# Fitting a nanobody to a DUF3820 family protein

The surface this nanobody covers is mostly helical, with leucines and isoleucines set among polar and charged side chains. It belongs to a DUF3820 family protein from Bacteroidota, and the sequence may represent just one domain.

Target: MNKEILIEIVQTKMPFGKYKGVTIADIPVHYLEWFKSKGFPQGKLGILLSTTLEIKSNGLEEIIYNLKKLYGNKD

Starting nanobody: QVQLVESGGGLVQAGGSLRLSCAASGITSSILAMGWYRQAPGKERELVAGILIFDGLTYYADSVKGRFTISRDNAKNTVYLQMNSLKPEDTAVYYCAAFSLAGGPRFYWGQGTQVTVSS

Folding the sequences together gives this model.
Amino acid sequence: MNKEILIEIVQTKMPFGKYKGVTIADIPVHYLEWFKSKGFPQGKLGILLSTTLEIKSNGLEEIIYNLKKLYGNKD
Amino acid sequence: QVQLVESGGGLVQAGGSLRLSCAASGITSSILAMGWYRQAPGKERELVAGILIFDGLTYYADSVKGRFTISRDNAKNTVYLQMNSLKPEDTAVYYCAAFSLAGGPRFYWGQGTQVTVSS
């Protein structure tokens, strides 16, 4: 569901690459921009990465902060 | 795939109030968040307030906290910005924005409405 995407970006860990194990929401903008230039992965991971880039690129980091407080992994 | 129509801007004296409205149409079921940005002459567009559609969580820029309130009419896909205790530095073009998955994750923008606060 569309609502799950915002929760998932603060709960999902990057499965590979330089930021493997880092929560998607915490991946730096410049790495996400690089990913966009190469093409985001197909499927859910691509949606999570591209959503995170759009949020950060439009100054909505406070939403990510609040989502992490409400829905983020505690461990 | 999403159209946004703002209304409610205008000229107001410092200390006054305005209420902006933004109605969304098109493929509105994929909208995840709506909000308001503003851009003053010679400045970059900045976030003013936003609201998440699924749980109603709100956020505000520090410069407007306590003065501005964002709200949403779920039945109409409309968001409002109640602006109280207006200051000359609030003068800007105010843009409604929606973040949507329609056509891939992206922001959709309204045409903007001018808010001018005189001394």
């Amino acid at each position: 569901m569309n609502k799950e995407i915002l929760i998932e970006i603060v709960q999902t860990k990057m499965p590979f690459g330089k930021y493997k194990g880092v929560t998607i929401a915490d991946i730096p903008v410049h790495y996400l921009e690089w990913f966009k230039s190469k093409g985001f992965p197909q499927g859910k991971l691509g949606i999570l990465l591209s959503t995170t880039l759009e949020i950060k690129s439009n100054g909505l980091e406070e939403i990510i902060y609040n989502l992490k407080k409400l829905y983020g992994n505690k461990d | 795939q999403v159209q946004l129509v703002e209304s409610g801007g205008g000229l107001v004296q410092a200390g006054g109030s305005l209420r902006l409205s933004c109605a969304a149409s098109g493929i509105t079921s994929s909208i995840l968040a709506m909000g308001w940005y503003r851009q003053a002459p010679g400045k970059e567009r900045e976030l003013v307030a936003g609201i998440l559609i699924f749980d109603g969580l709100t956020y505000y820029a520090d410069s407007v906290k306590g003065r501005f309130t964002i709200s949403r009419d779920n039945a109409k896909n409309t968001v409002y910005l109640q602006m109280n205790s207006l200051k000359p530095e609030d003068t800007a073009v105010y843009y409604c924005a929606a973040f949507s998955l329609a056509g891939g994750p992206r922001f959709y923008w309204g045409q903007g409405t001018q808010v001018t606060v005189s001394s």

Structures and outcomes alike are computed, not measured: each change in binding reflects how a prediction rates that variant's interface. Numbering runs sequentially along each chain, without an antibody scheme. Every swap is made in the binder, on the best design so far, and is compared with that design.

## Step 1. What does P105G do in CDR3?

Computed binding goes down. The proline rests against target S50 and T51, whereas the glycine variant cannot be placed reliably. Losing the ring probably costs both contact surface and loop stiffness.

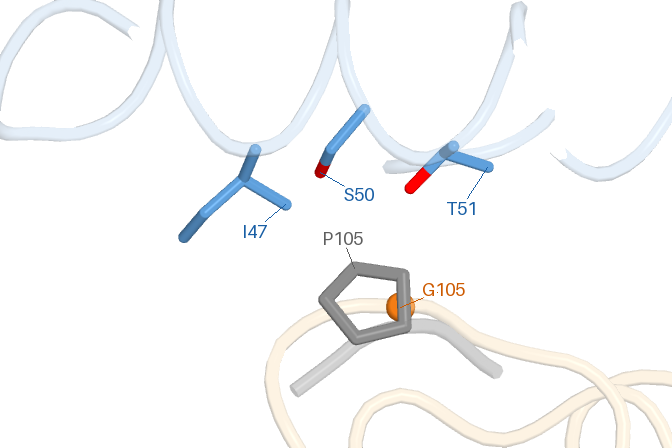
P105G near target I47, S50 and T51, with the old side chain in gray, the new in orange and target residues in blue. These views use one predicted model apiece and draw its polar contacts as dashes; the text follows the consensus of the predictions, so the two can differ.

## Step 2. How does L101F fare in the same loop?

It is predicted to be harmful. The leucine touches target N2. A rigid aromatic ring may fit poorly there, though the variant's position is too uncertain to tell.

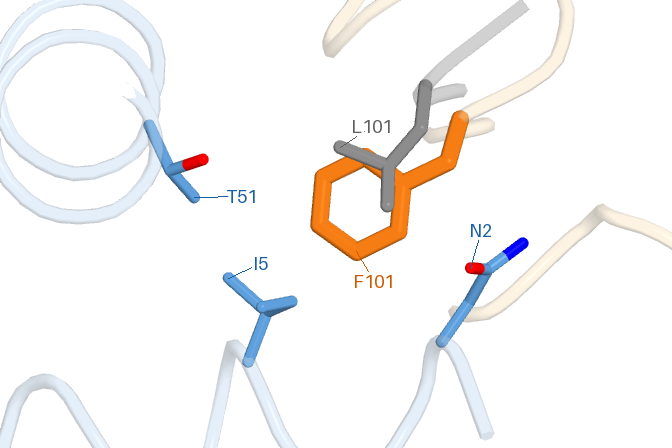
L101F with target N2, I5 and T51.

## Step 3. What about P105T?

Computed binding holds steady. Threonine keeps proline's contacts with target S50 and T51, hydrogen-bonds to S50 and reaches E54, while binder F99 picks up target I55. Added contacts bring no net gain, so proline stays.

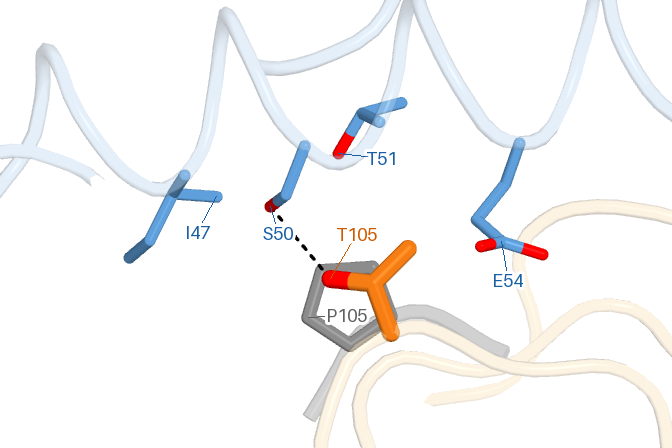
P105T with target I47, S50, T51 and E54.

## Step 4. What happens with P105L and F107R together?

The pair is predicted to destabilize the complex. Originally, P105 meets target S50 and T51, and F107 lies against target N58 and L60. Arginine's charge may suit L60 poorly, but no dependable arrangement emerges and either swap could be responsible.

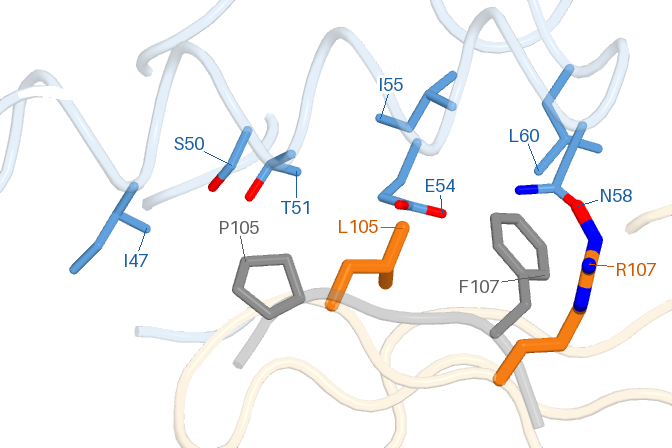
P105L and F107R with target I47, S50, T51, E54, I55, N58 and L60.

## Step 5. How do Y59S and F99Q combine?

They are computed to be unfavorable. Y59 in CDR2 leans on target E62, and F99 in CDR3 covers target T51 and E54. Both rings give way to smaller polar groups, plausibly costing packing. The new contacts are uncertain, and the effects cannot be separated.

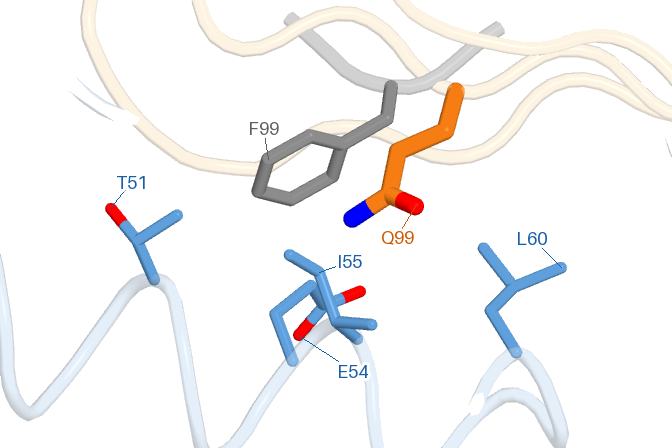
F99Q with target T51, E54, I55 and L60.

## Step 6. What follows from T28I with F54Y?

Computed binding drops. T28 in CDR1 has no consistent partner, while F54 in CDR2 nestles against target K3, I7 and Y71. The model cannot settle where this variant sits, and neither swap can be singled out.

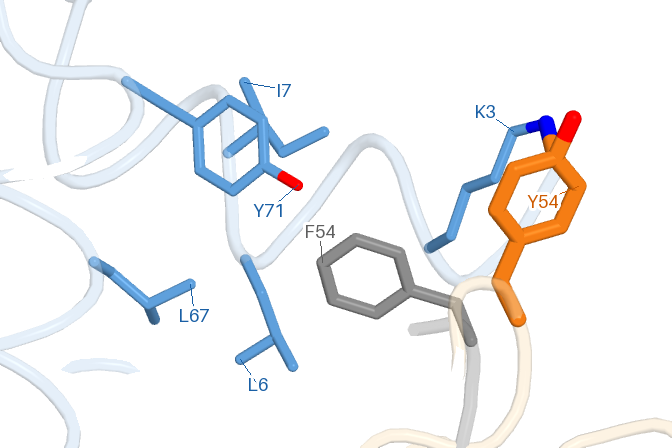
F54Y with target K3, L6, I7, L67 and Y71.

## Step 7. What does F99H do?

This swap is predicted to be harmful. Histidine offers a smaller, more polar ring where phenylalanine covers target T51 and E54. The site may prefer a nonpolar side chain, although the variant's contacts are unresolved.

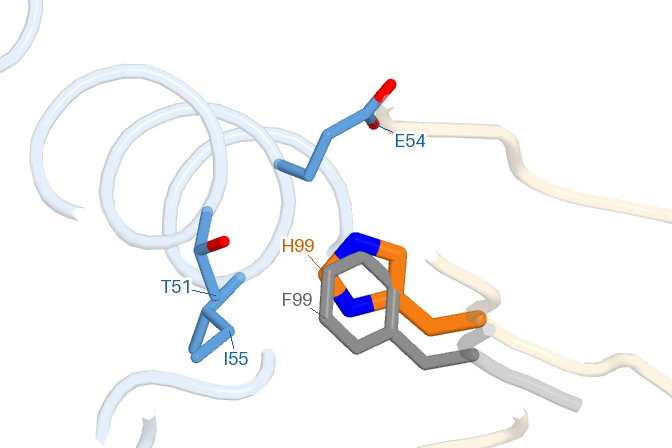
F99H with target T51, E54 and I55.

## Step 8. How does F107N fare?

It is computed to be unfavorable. A short amide probably cannot replace the ring's broad contact with target N58 and L60. The variant has no trustworthy placement to confirm this.

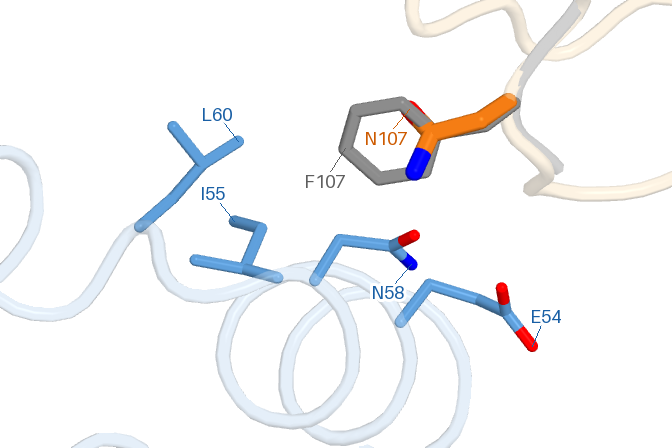
F107N, laid onto the earlier design's pose, with target E54, I55, N58 and L60.

## Step 9. What does L32I do in CDR1?

The swap is predicted to be harmless, with no gain either. Leucine touches target N2 and L6, and isoleucine preserves its size and nonpolar character. Whether those contacts survive is unclear, and leucine stays.

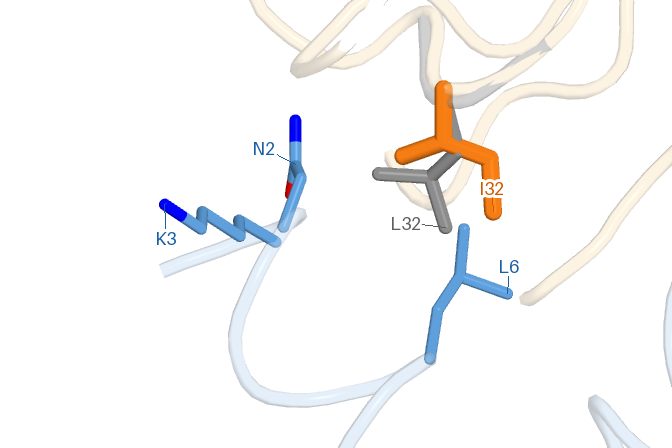
L32I with target N2, K3 and L6.

## Step 10. What about R106Y in CDR3?

Computed binding is essentially unchanged. Arginine only grazes target E54, so its charge may contribute little. The tyrosine variant's placement is uncertain, and the starting design remains the best so far.

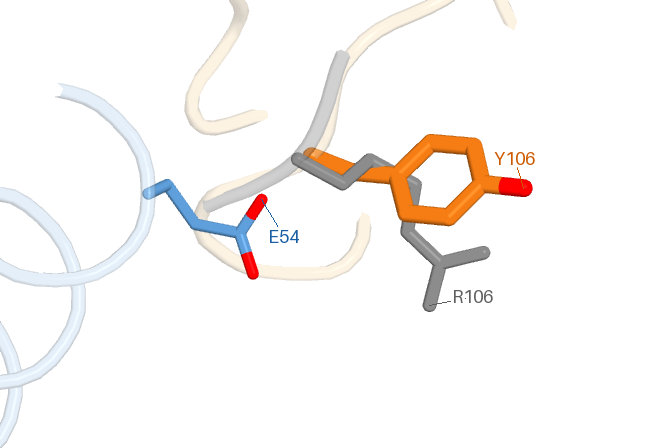
R106Y with target E54.

## Step 11. What does D55N do in CDR2?

Computed binding goes up sharply, and the swap is kept. Aspartate and asparagine both hydrogen-bond to target Y71, so the contacts do not explain the gain. One possibility is that a neutral amide is easier than a charged group to shield from water at this interface.

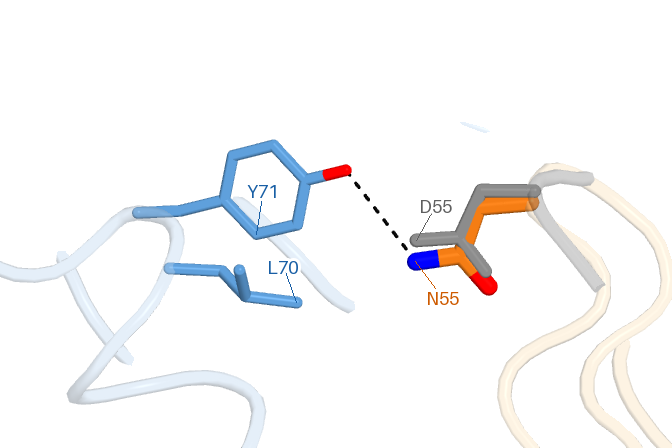
D55N with target L70 and Y71.

## Step 12. How does F99L fare?

It is predicted to stabilize the complex, and joins N55 in the best design so far. Phenylalanine lies over target T51 and E54, whereas leucine meets target I55. Pairing two aliphatic side chains probably gives a better nonpolar fit.

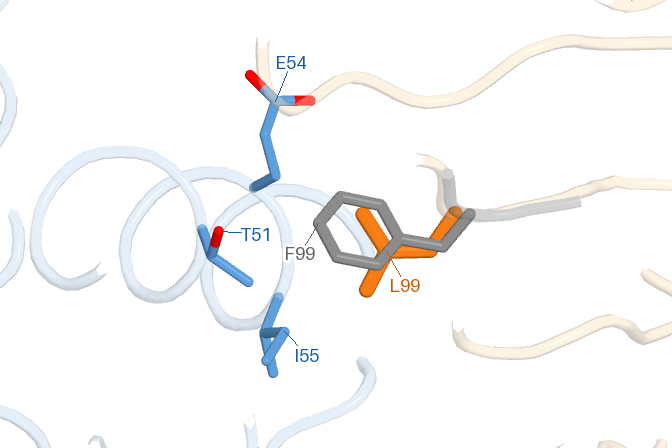
F99L with target T51, E54 and I55.

## Step 13. What does F54Y do alone?

Computed binding goes down. In the best design so far, F54 contacts target K3, L6, I7, L67 and Y71. Tyrosine keeps L6 and L67 and hydrogen-bonds to Y71, but loses K3 and I7. Binder L52 also loses target L6 and L67. Accommodating the hydroxyl seems to cost more packing than the bond repays.

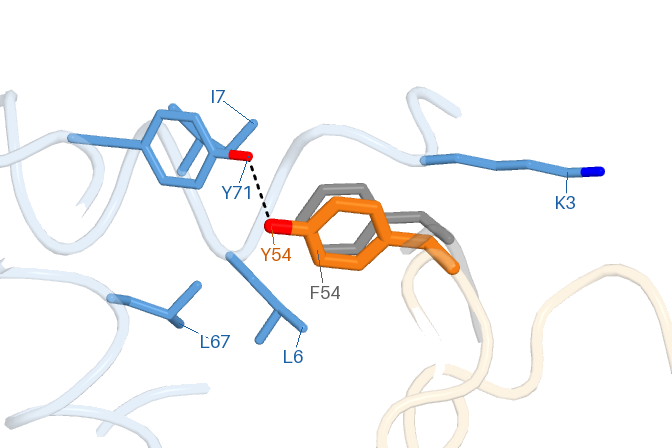
F54Y with target K3, L6, I7, L67 and Y71.

## Step 14. What if F54Y comes with F107Y?

The pair is predicted to destabilize the complex severely. Y54 retains only target L6 and I7, while Y107 keeps phenylalanine's partners, target E54, N58 and L60. The drop exceeds that of F54Y alone, suggesting that the hydroxyl at 107 adds a cost in this combination.

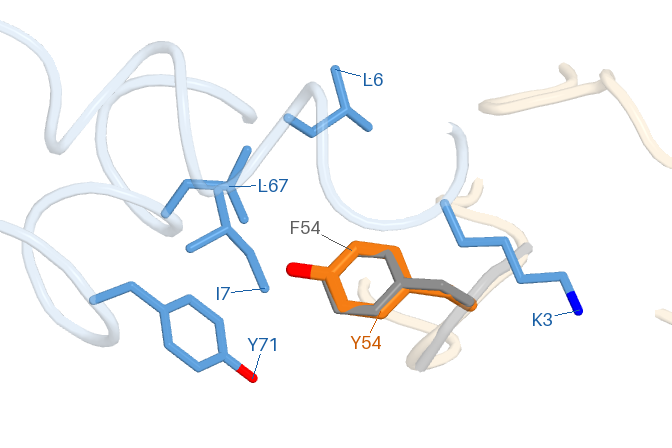
F54Y in the double variant, with target K3, L6, I7, L67 and Y71.

## Step 15. How does L32R fare?

It is computed to be unfavorable. Leucine sits against target N2 and L6, but arginine merely brushes E4 and L6. Elsewhere, binder F54 trades target K3 for E4, binder L57 gains target L70, and binder P105 loses target I47. A long, charged side chain seems a poor partner for L6, even with acidic E4 nearby.

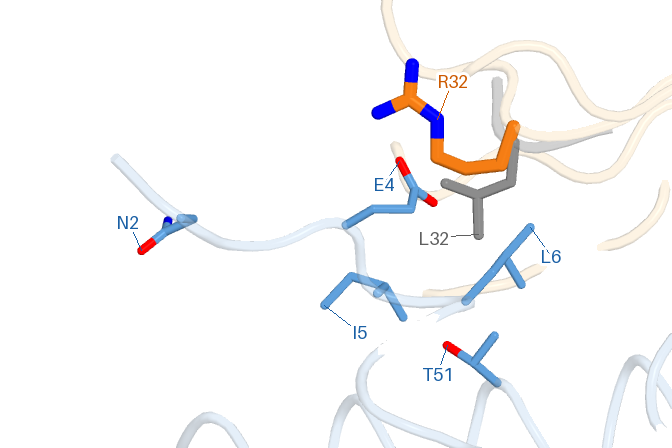
L32R with target N2, E4, I5, L6 and T51.

## Step 16. What does I31N do in CDR1?

It is predicted to be harmful. Isoleucine has no lasting target contact, and asparagine only skims target N2. The contacts offer no explanation, though isoleucine might help shape the loop.

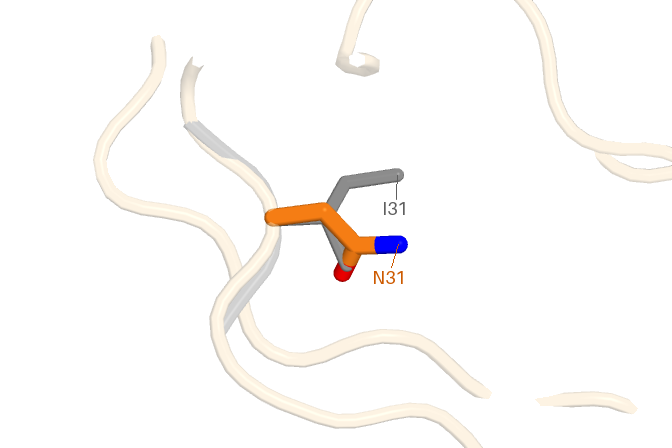
I31N, with no target residue close enough to be drawn.

## Step 17. How do S29N and A33I combine in CDR1?

Together they are predicted to be helpful, and both are kept. Position 29 loses its backbone hydrogen bond to target N2, while I33 reaches target L6, which alanine did not. Binder Y37 adds packing against target N58, binder L99 gains target E54, and binder F54 shifts from target K3 to E4. Fuller nonpolar packing is a plausible cause, but neither swap is tested alone.

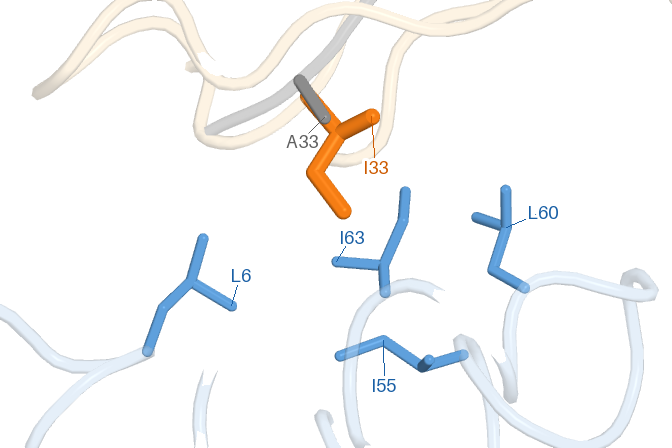
A33I with target L6, I55, L60 and I63.

## Step 18. What happens with L99V and P105T?

Computed binding falls steeply, and the pair is dropped. Valine gives up leucine's contacts with target E54 and I55 and hardly reaches L60. T105 loses target I47 but touches E54 and hydrogen-bonds to S50 and T51.

Other contacts rearrange: binder N29 and L32 gain target N2, and binder I33 gains target I55, while binder F54, Y59 and F107 lose target E4, I63 and E54, respectively. P105T was neutral earlier, which casts suspicion on the shorter valine, but that test used a different background.

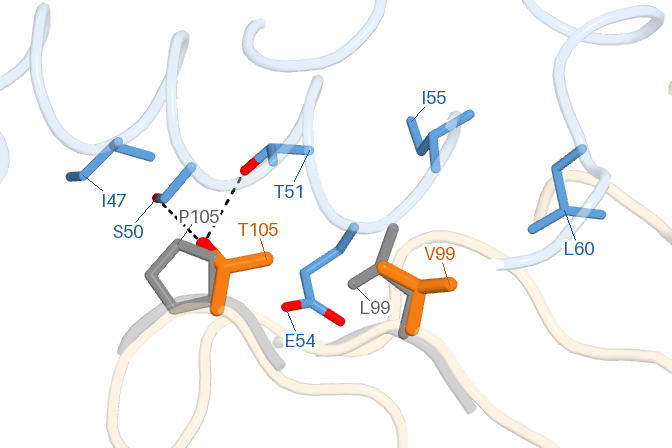
L99V and P105T with target I47, S50, T51, E54, I55 and L60.

## The final design

The best design overall comes from step 17 and carries S29N, A33I, D55N and F99L. Its computed binding is far above the starting design's, and its interface is predicted with confidence.

Final nanobody: QVQLVESGGGLVQAGGSLRLSCAASGITNSILIMGWYRQAPGKERELVAGILIFNGLTYYADSVKGRFTISRDNAKNTVYLQMNSLKPEDTAVYYCAALSLAGGPRFYWGQGTQVTVSS

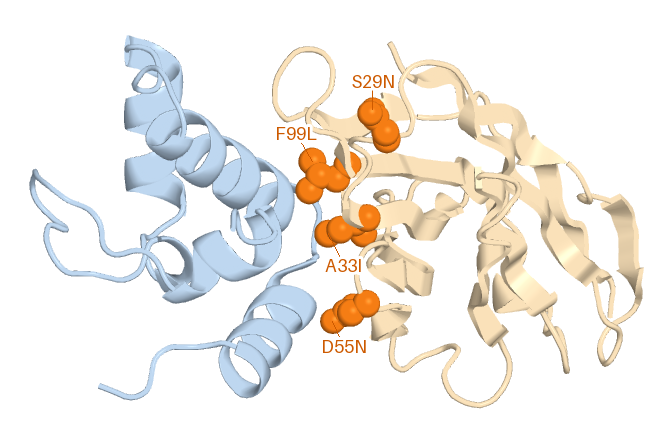
The whole final complex, with the target in pale blue, the binder in pale orange and side chains that differ from the start as orange spheres.

## What this target wants from a binder

The predictions favor nonpolar cover around target L6, supplied by binder L32, I33, L52 and F54. F54 also reaches target I7, L67 and Y71, and is preferred to tyrosine. Beside it, neutral asparagine at 55 is strongly favored over aspartate as the hydrogen-bond partner of target Y71.

In CDR3, the predictions favor leucine at 99 against target E54 and I55, and phenylalanine at 107 over target N58 and L60. Proline at 105 covers target I47, S50 and T51, with threonine tolerated in the starting design. Binder Y59 against target E62 and I63, framework Y37 at target N58 and framework L47 at target L60 complete the interface, though none is tested alone.

The swaps predicted to be worth avoiding are asparagine at 31 or 107, arginine at 32, tyrosine at 54, histidine at 99, phenylalanine at 101 and glycine at 105. An added hydrogen bond is no guarantee of better computed binding, especially when nonpolar packing is lost along the way.